User: The target is the OmpH-like outer membrane protein from Roseovarius.

Target sequence: MTYRSLVLASAFAVSLLGATAPQTTVAQEQEAPVKIAVVNIDQVIAQSAAGAALGEKLNAFQEEAQGQVAEQQKYIQDLRQKISDGVNSEDQAQLVNLRKQFEDATVQLRRFSDDKQREAQKIRAEGMQEIQKQFDPVFTAIQEEFNYDLILNKQTGVVLLVGERVDITQMVIDRLQ

Starting minibinder: SNVYPFPPKGKIVRVEHESRGPPESDEDLREEVARLLRDLERAAGDDPDLRRFVRRVRRAFERELRDYLSQ

Co-folded model of the target and the binder:
Amino acid sequence: MTYRSLVLASAFAVSLLGATAPQTTVAQEQEAPVKIAVVNIDQVIAQSAAGAALGEKLNAFQEEAQGQVAEQQKYIQDLRQKISDGVNSEDQAQLVNLRKQFEDATVQLRRFSDDKQREAQKIRAEGMQEIQKQFDPVFTAIQEEFNYDLILNKQTGVVLLVGERVDITQMVIDRLQ
Amino acid sequence: SNVYPFPPKGKIVRVEHESRGPPESDEDLREEVARLLRDLERAAGDDPDLRRFVRRVRRAFERELRDYLSQ
């Protein structure tokens, strides 16, 4: 008794199936899923030591600037009072001089306020840049550990498209400690 | 608002992406996706690895957008 034909048919069928699948799959290398995490960057900054330090620096700067504005506002108020008190004065040249001082002080206060606002923006921008330098190695380590392709700020509108994704906010905060 | 794409291992690219808050319509969402993809493409420049990665991200977001809008 010989059973040669059964063995030949089985081997041939397996070989054909293996040969036909790989090319289609390889041609779509871009089919690999994009692994996305989301992070609330504002929360990370707010709960980081560097973010707290920047916040304290900005608060101290604003408090000092507000005090200086208040002093200049008082000076302007005193000039206004002197003008009011002198409206019936025999010294009209002094009244004209006081009104010029008032106009000049008002312009100077606006310039001072604008300068302080620009300086605060610079402090914030430079501080944020330094904080981001601290974040980069943490994001790189997380990416290497979990193989994320993209980390999105949770505040972006495109987060709606990612559905339930891994929120790594607390993990980032913990690794910055 | 920052977006952190991670192309080939060992590269981190920070992309500044201005978000306008939650989209108020389907067209706002389309525009936000288009702006994100343009920002990623600009950041990729002429780097062939980054360009290939951004094409993969584009296809993923375009697919998700199509599925979202068809509901």

Reply: All structures and outcomes here are computed predictions, and none has been confirmed by experiment.

User: Had the binder carried F6L and E64L, would it be predicted to hold the target more firmly?

Reply: Yes, more firmly in the prediction, so this design becomes the template. In a binder loop, Leu6 keeps Phe6's contacts with target Gln143 and Ile151 and its backbone hydrogen bond to Asp149, but loses Phe139. On the second helix, Glu64 only grazes target Leu161, while Leu64 also brushes Ile36, Val162 and Arg165. Removing a charge beside this mostly hydrophobic patch may help, though either substitution could be responsible.

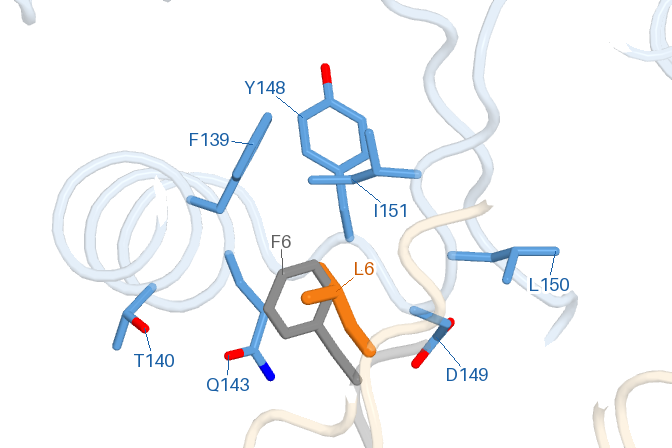
F6L, with the old side chain in gray, the new one in orange, and target residues including Phe139, Gln143 and Ile151 in blue. Throughout, dashed lines are the polar contacts of just the one model drawn; the text goes by what most predictions agree on, which may be fewer bonds.

User: Are Y4K and R59Q expected to make the binder stick better?

Reply: No, predicted binding stays roughly level, and the template stands. In the binder's strand, Tyr4 lies against target Ile41 and Phe139 and pairs with the backbone of Ile151. On the second helix, Arg59 forms a salt bridge with target Glu31. Neither replacement keeps a steady contact, though binder Leu64 settles against target Leu161, which may partly compensate.

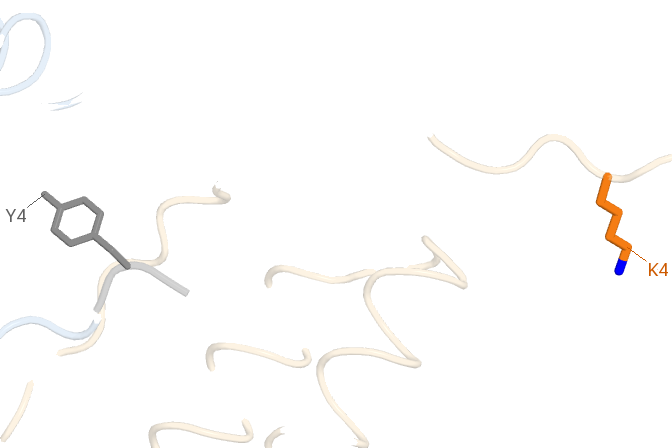
Y4K, with the old binder laid onto the new pose and no target residue near enough to draw.

User: If we make V33I and F61Y, do we lose predicted affinity?

Reply: Yes, predicted affinity falls steeply. In the template, Val33 on the first helix grazes target Val158 and Leu161, while Phe61 on the second sits among Ile36, Leu150, Val158, Leu161 and Val162. The new design cannot be placed reliably. Burying tyrosine's hydroxyl among hydrophobic residues is a plausible cost, but the larger Ile33 may contribute.

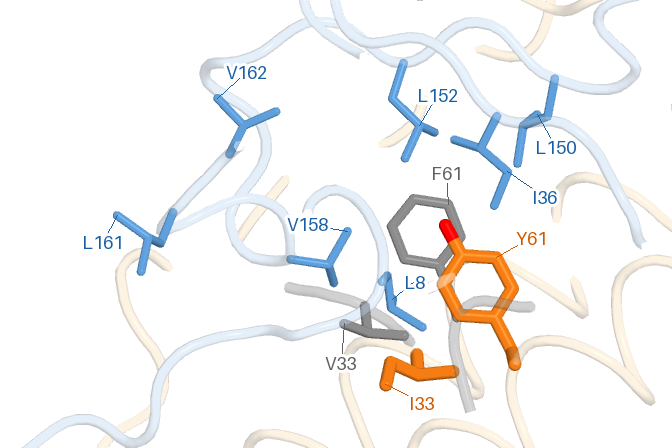
F61Y and V33I, with target residues including Ile36, Leu150, Val158 and Leu161.

User: Does L29F weaken the modelled interaction?

Reply: Yes, it is predicted to weaken greatly. Leu29, on the binder's first helix, rests against target Leu161, and with Phe29 no trustworthy pose emerges. The rigid ring probably does not fit the space that leucine occupies.

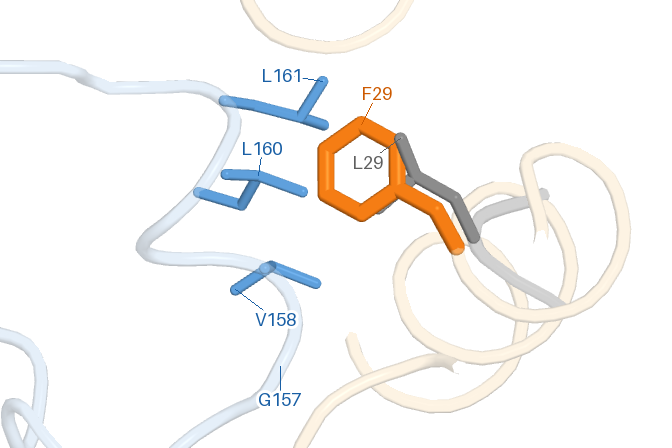
L29F laid onto the template's pose, beside target Gly157, Val158, Leu160 and Leu161.

User: Would you keep or drop a design with R14H and Y68I?

Reply: Drop it; predicted binding suffers badly. In the binder's loop, His14 keeps Arg14's contact with target Gln132 and adds a hydrogen bond. On the second helix, Tyr68 covers target Leu160 and Leu161, whereas Ile68 reaches only Leu161. The binder shifts, bringing its Ile12 against Phe139 and its Leu64 against Leu161, but pulling its Phe61 off Leu150. These mixed changes do not readily explain so large a loss.

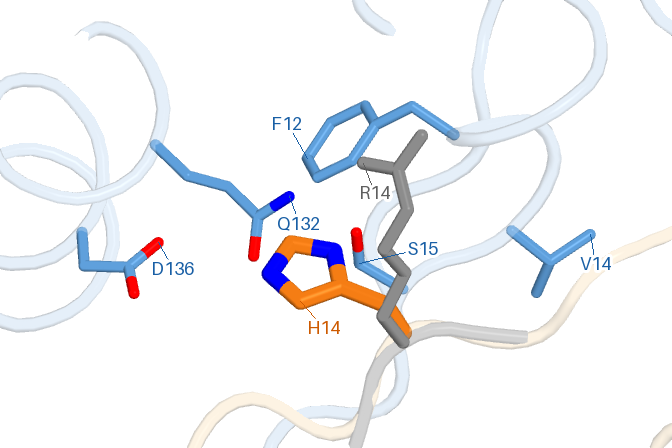
R14H, with the old binder laid onto the new pose and target residues including Gln132 and Asp136.

User: Had the binder carried V57L and L64V, would its predicted hold be firmer?

Reply: No, the predicted hold is far weaker. Both positions lie on the second helix and touch the target lightly in the template, Val57 at Val34 and Leu150, and Leu64 around Leu161. The new pose is too uncertain to read. Crowding at 57 or valine's lower helix propensity at 64 might be the cause.

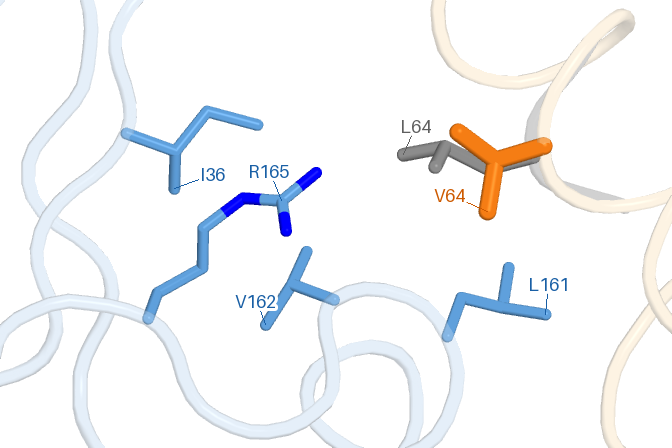
L64V laid onto the template's pose, with target Ile36, Leu161, Val162 and Arg165.

User: Should we expect G21A and L65T to make it stick better?

Reply: No, predicted binding stays about where it is, and the template is unchanged. Binder loop residue Gly21 grazes target Gly157, while Ala21 has no lasting contact. On the second helix, Leu65's packing against target Leu161 fades to a light touch with Thr65. The pose moves and binder Arg56 leaves target Val34, apparently at little net cost.

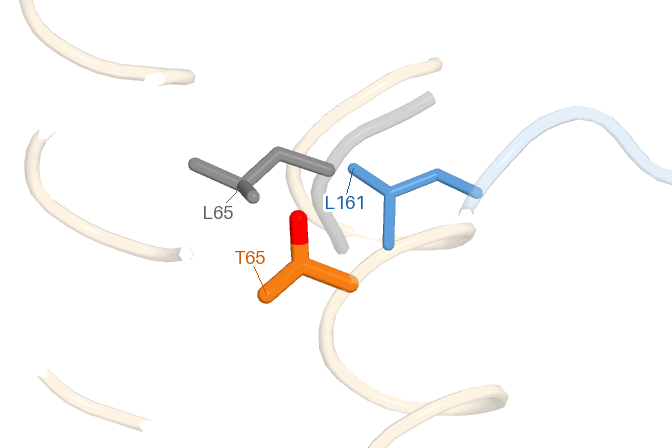
L65T beside target Leu161.

User: If we make L64F, does computed affinity drop?

Reply: Yes, computed affinity falls sharply. Binder Leu64 skims target Ile36, Leu161, Val162 and Arg165, but Phe64 leaves the binder without a dependable placement. Even a lightly contacting position may lack room for a ring.

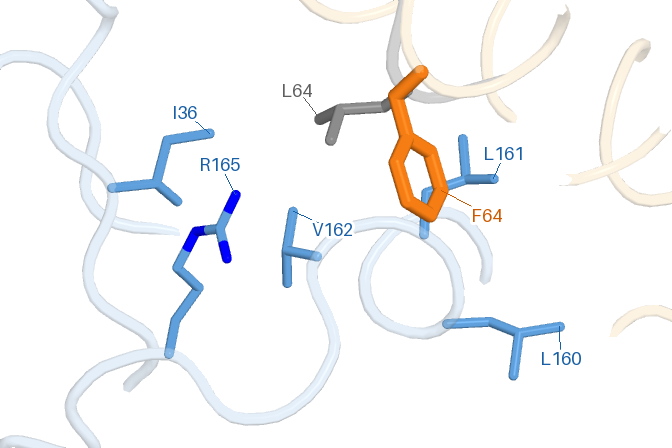
L64F laid onto the template's pose, with target Ile36, Leu160, Leu161, Val162 and Arg165.

User: Do L6A and F53W weaken the predicted interaction?

Reply: No, it is essentially unaffected in the prediction, so the template stays. The pose shifts, and Ala6 loses Leu6's contacts with target Gln143, Asp149 and Ile151. On the second helix, Trp53 lies against target Asp149 as Phe53 does. The contacts do not show why the losses are tolerated.

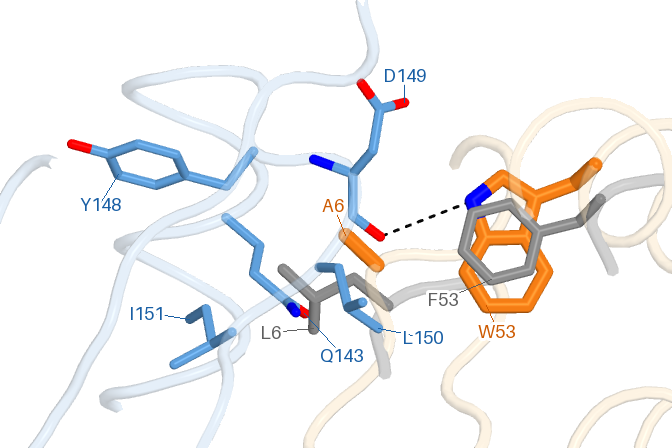
L6A and F53W, with target residues including Gln143, Asp149 and Ile151.

User: Would you keep or drop Y4K together with F61W?

Reply: Drop it; modelled binding suffers greatly, and no reliable pose remains. The template has Tyr4 against target Ile41 and Phe139, and Phe61 in the hydrophobic patch around Leu150 and Val158. Since Y4K is tolerated alongside R59Q, suspicion falls on Trp61. Like tyrosine, it adds bulk and a polar group, though neither is tested alone.

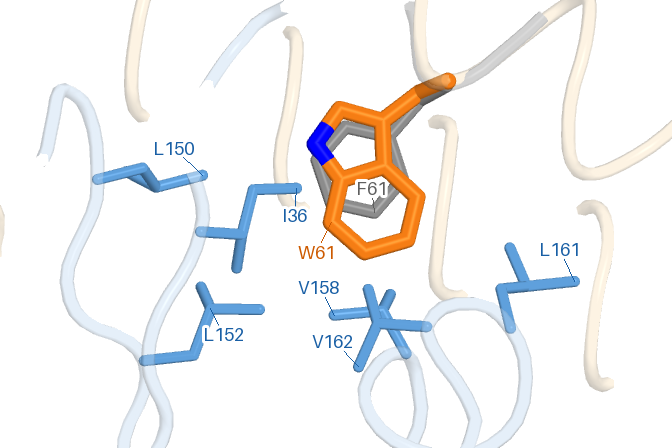
F61W laid onto the template's pose, with target residues including Ile36, Leu150, Val158 and Val162.

User: With L29M and L36I, would the binder be expected to hold on more firmly?

Reply: No, less firmly, by prediction. On the first helix, Met29 extends Leu29's contact with target Leu161 to Val158 and Leu160, and Ile36 touches Val158 as Leu36 does. However, the binder moves, and its Glu32, Phe61 and Leu65 lose target Gly157, Val158 and Leu161, respectively. Those losses may outweigh the local gain.

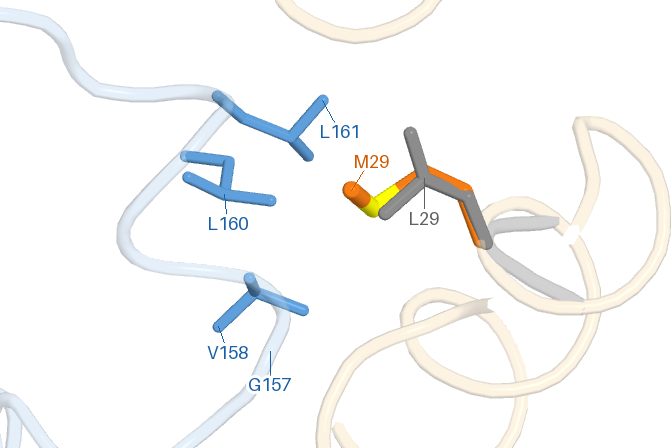
L29M, with the old binder laid onto the new pose, near target Gly157, Val158, Leu160 and Leu161.

User: Do V33R and R56K make it stick better in the prediction?

Reply: No, they make predicted binding worse. Binder Arg33 grazes target Val158 and Leu161, as Val33 does. On the second helix, Arg56 contacts target Glu31 and Val34, hydrogen-bonds to Ala32's backbone and forms a salt bridge with Asp149. In the shifted pose, Lys56 merely rests against Ala32 and Val34, although binder Leu64 gains target Val162. Lysine may be unable to bridge partners as arginine's broad guanidinium group does, and a charge at 33 could also hurt.

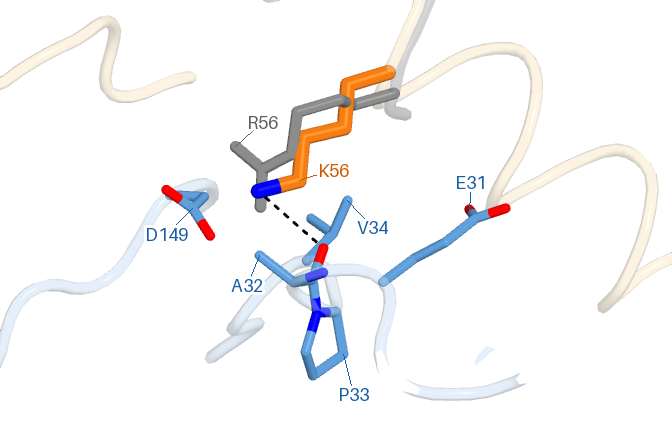
R56K with target Glu31, Ala32, Pro33, Val34 and Asp149.

User: If we make Y4Q, do we lose modelled affinity?

Reply: No, modelled affinity is kept, and so is the existing template. Binder Gln4 gives up Tyr4's contacts with target Ile41, Phe139 and Ile151, and a shift takes binder Glu32 off target Gly157. This suggests that the ring at 4 is dispensable.

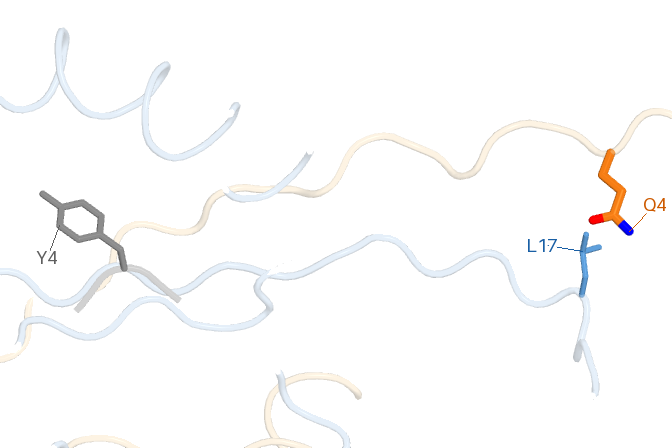
Y4Q, with the old binder laid onto the new pose and target Leu17 drawn.

User: Do L36F and F53H weaken the computed interaction?

Reply: No, the computed interaction tightens, and this design becomes the template. Binder Phe36 keeps Leu36's contact with target Val158 and also reaches Leu152. His53 lies against target Asp149 like Phe53, but adds a hydrogen bond to its backbone. As the pose adjusts, binder Ile12 and Leu29 gain target Phe139 and Leu160, while binder Pro23 leaves Gly157. Wider hydrophobic coverage and the new hydrogen bond could both contribute.

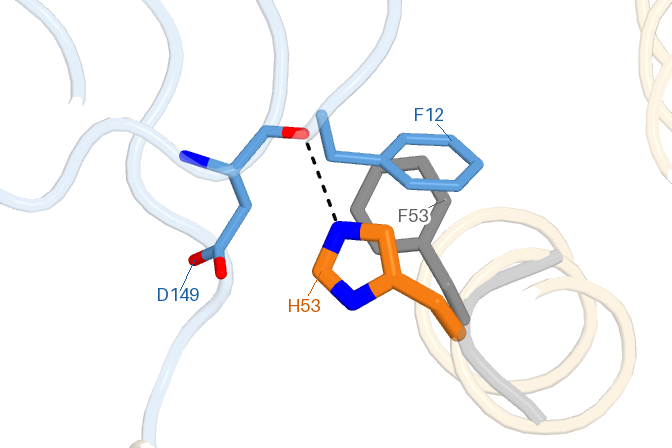
F53H, with the old binder laid onto the new pose, near target Phe12 and Asp149.

User: Would you keep or drop L65R?

Reply: Either way; predicted binding hardly shifts, so the template retains Leu65. That leucine sits against target Leu161, which Arg65 only brushes. The binder moves, its Pro23 regaining Gly157 and its Leu29 losing Leu160. As with threonine, position 65 seems to tolerate a polar side chain.

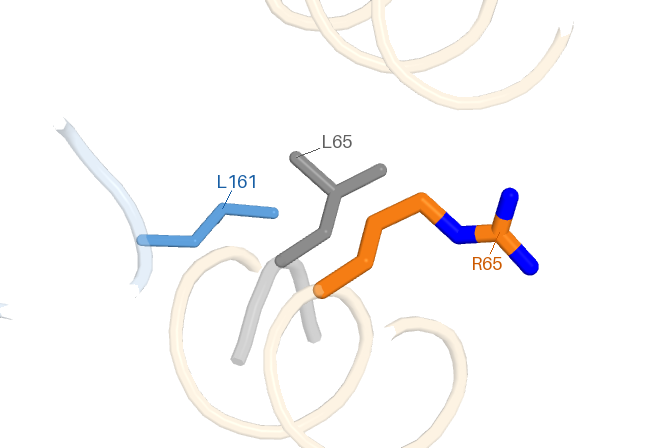
L65R beside target Leu161.

User: Had the binder carried P5M, would its modelled grip be firmer?

Reply: Yes, the modelled grip is firmer, and P5M joins the template. In the binder's strand, Pro5 has no steady contact, while Met5 lightly touches target Asp149 and Leu150. The pose shifts, and binder Asn2 settles against target Asn153 with hydrogen bonds, including one between backbones. Removing proline's backbone constraint may let the strand pair better.

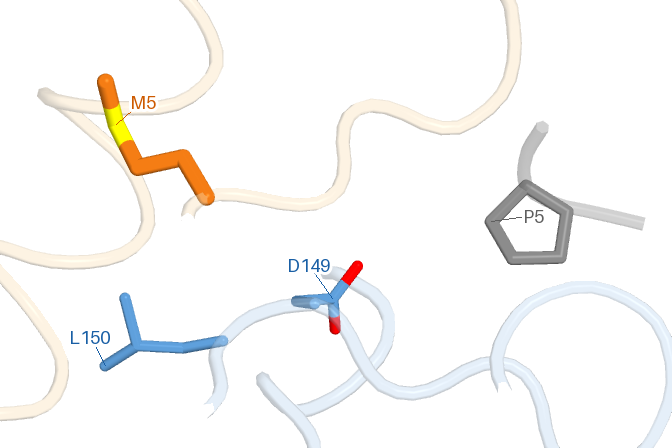
P5M, with the old binder laid onto the new pose, beside target Asp149 and Leu150.

User: If we make Y68Q, is affinity expected to fall?

Reply: No, predicted affinity holds, and the template keeps Tyr68. Binder Gln68 retains the contact with target Leu161 and loses Leu160. That loss alone therefore seems unlikely to explain the result for R14H with Y68I.

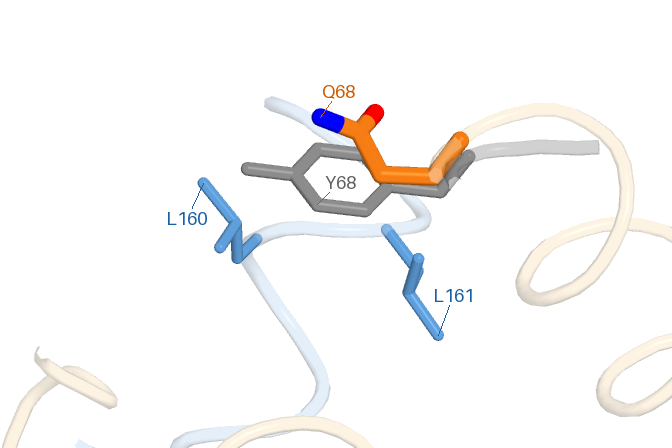
Y68Q beside target Leu160 and Leu161.

User: Which design comes out best overall?

Reply: The one carrying P5M, F6L, L36F, F53H and E64L. It is predicted to bind far better than the starting design, with a confidently modelled interface.

Final sequence: SNVYMLPPKGKIVRVEHESRGPPESDEDLREEVARFLRDLERAAGDDPDLRRHVRRVRRAFERLLRDYLSQ

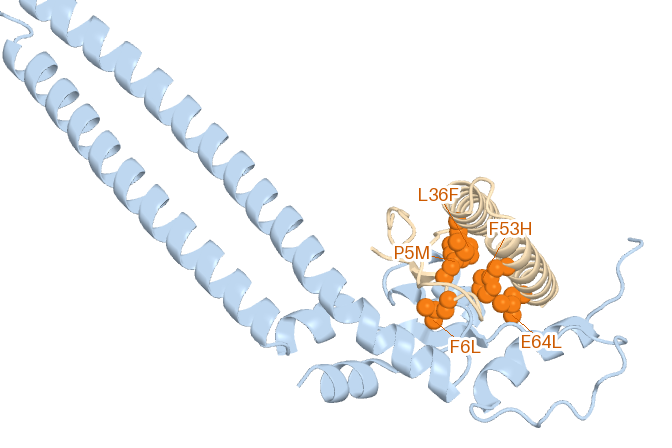
The final complex, with the target in pale blue, the binder in pale orange and the substituted side chains as orange spheres.

User: What does this target want from a binder?

Reply: The predictions favor closely fitted hydrophobic side chains over target Ile36, Leu150, Leu152, Val158, Leu161 and Val162: on the binder, leucine at 29 and 64, and phenylalanine at 36 and 61. Beside that patch, they favor binder Arg56 and His53 as polar partners for target Asp149. Much of this evidence comes from paired substitutions, so individual credit is uncertain.

They also favor methionine over proline at binder position 5, in a stretch whose backbone pairs with target Asp149, Ile151 and Asn153. Binder positions 4 and 65 tolerate the polar side chains tried, and 68 accepts glutamine. The clearest thing to avoid is phenylalanine at 29 or 64. Tyrosine or tryptophan at 61 and lysine at 56 also look unfavorable, though each appears only alongside another substitution.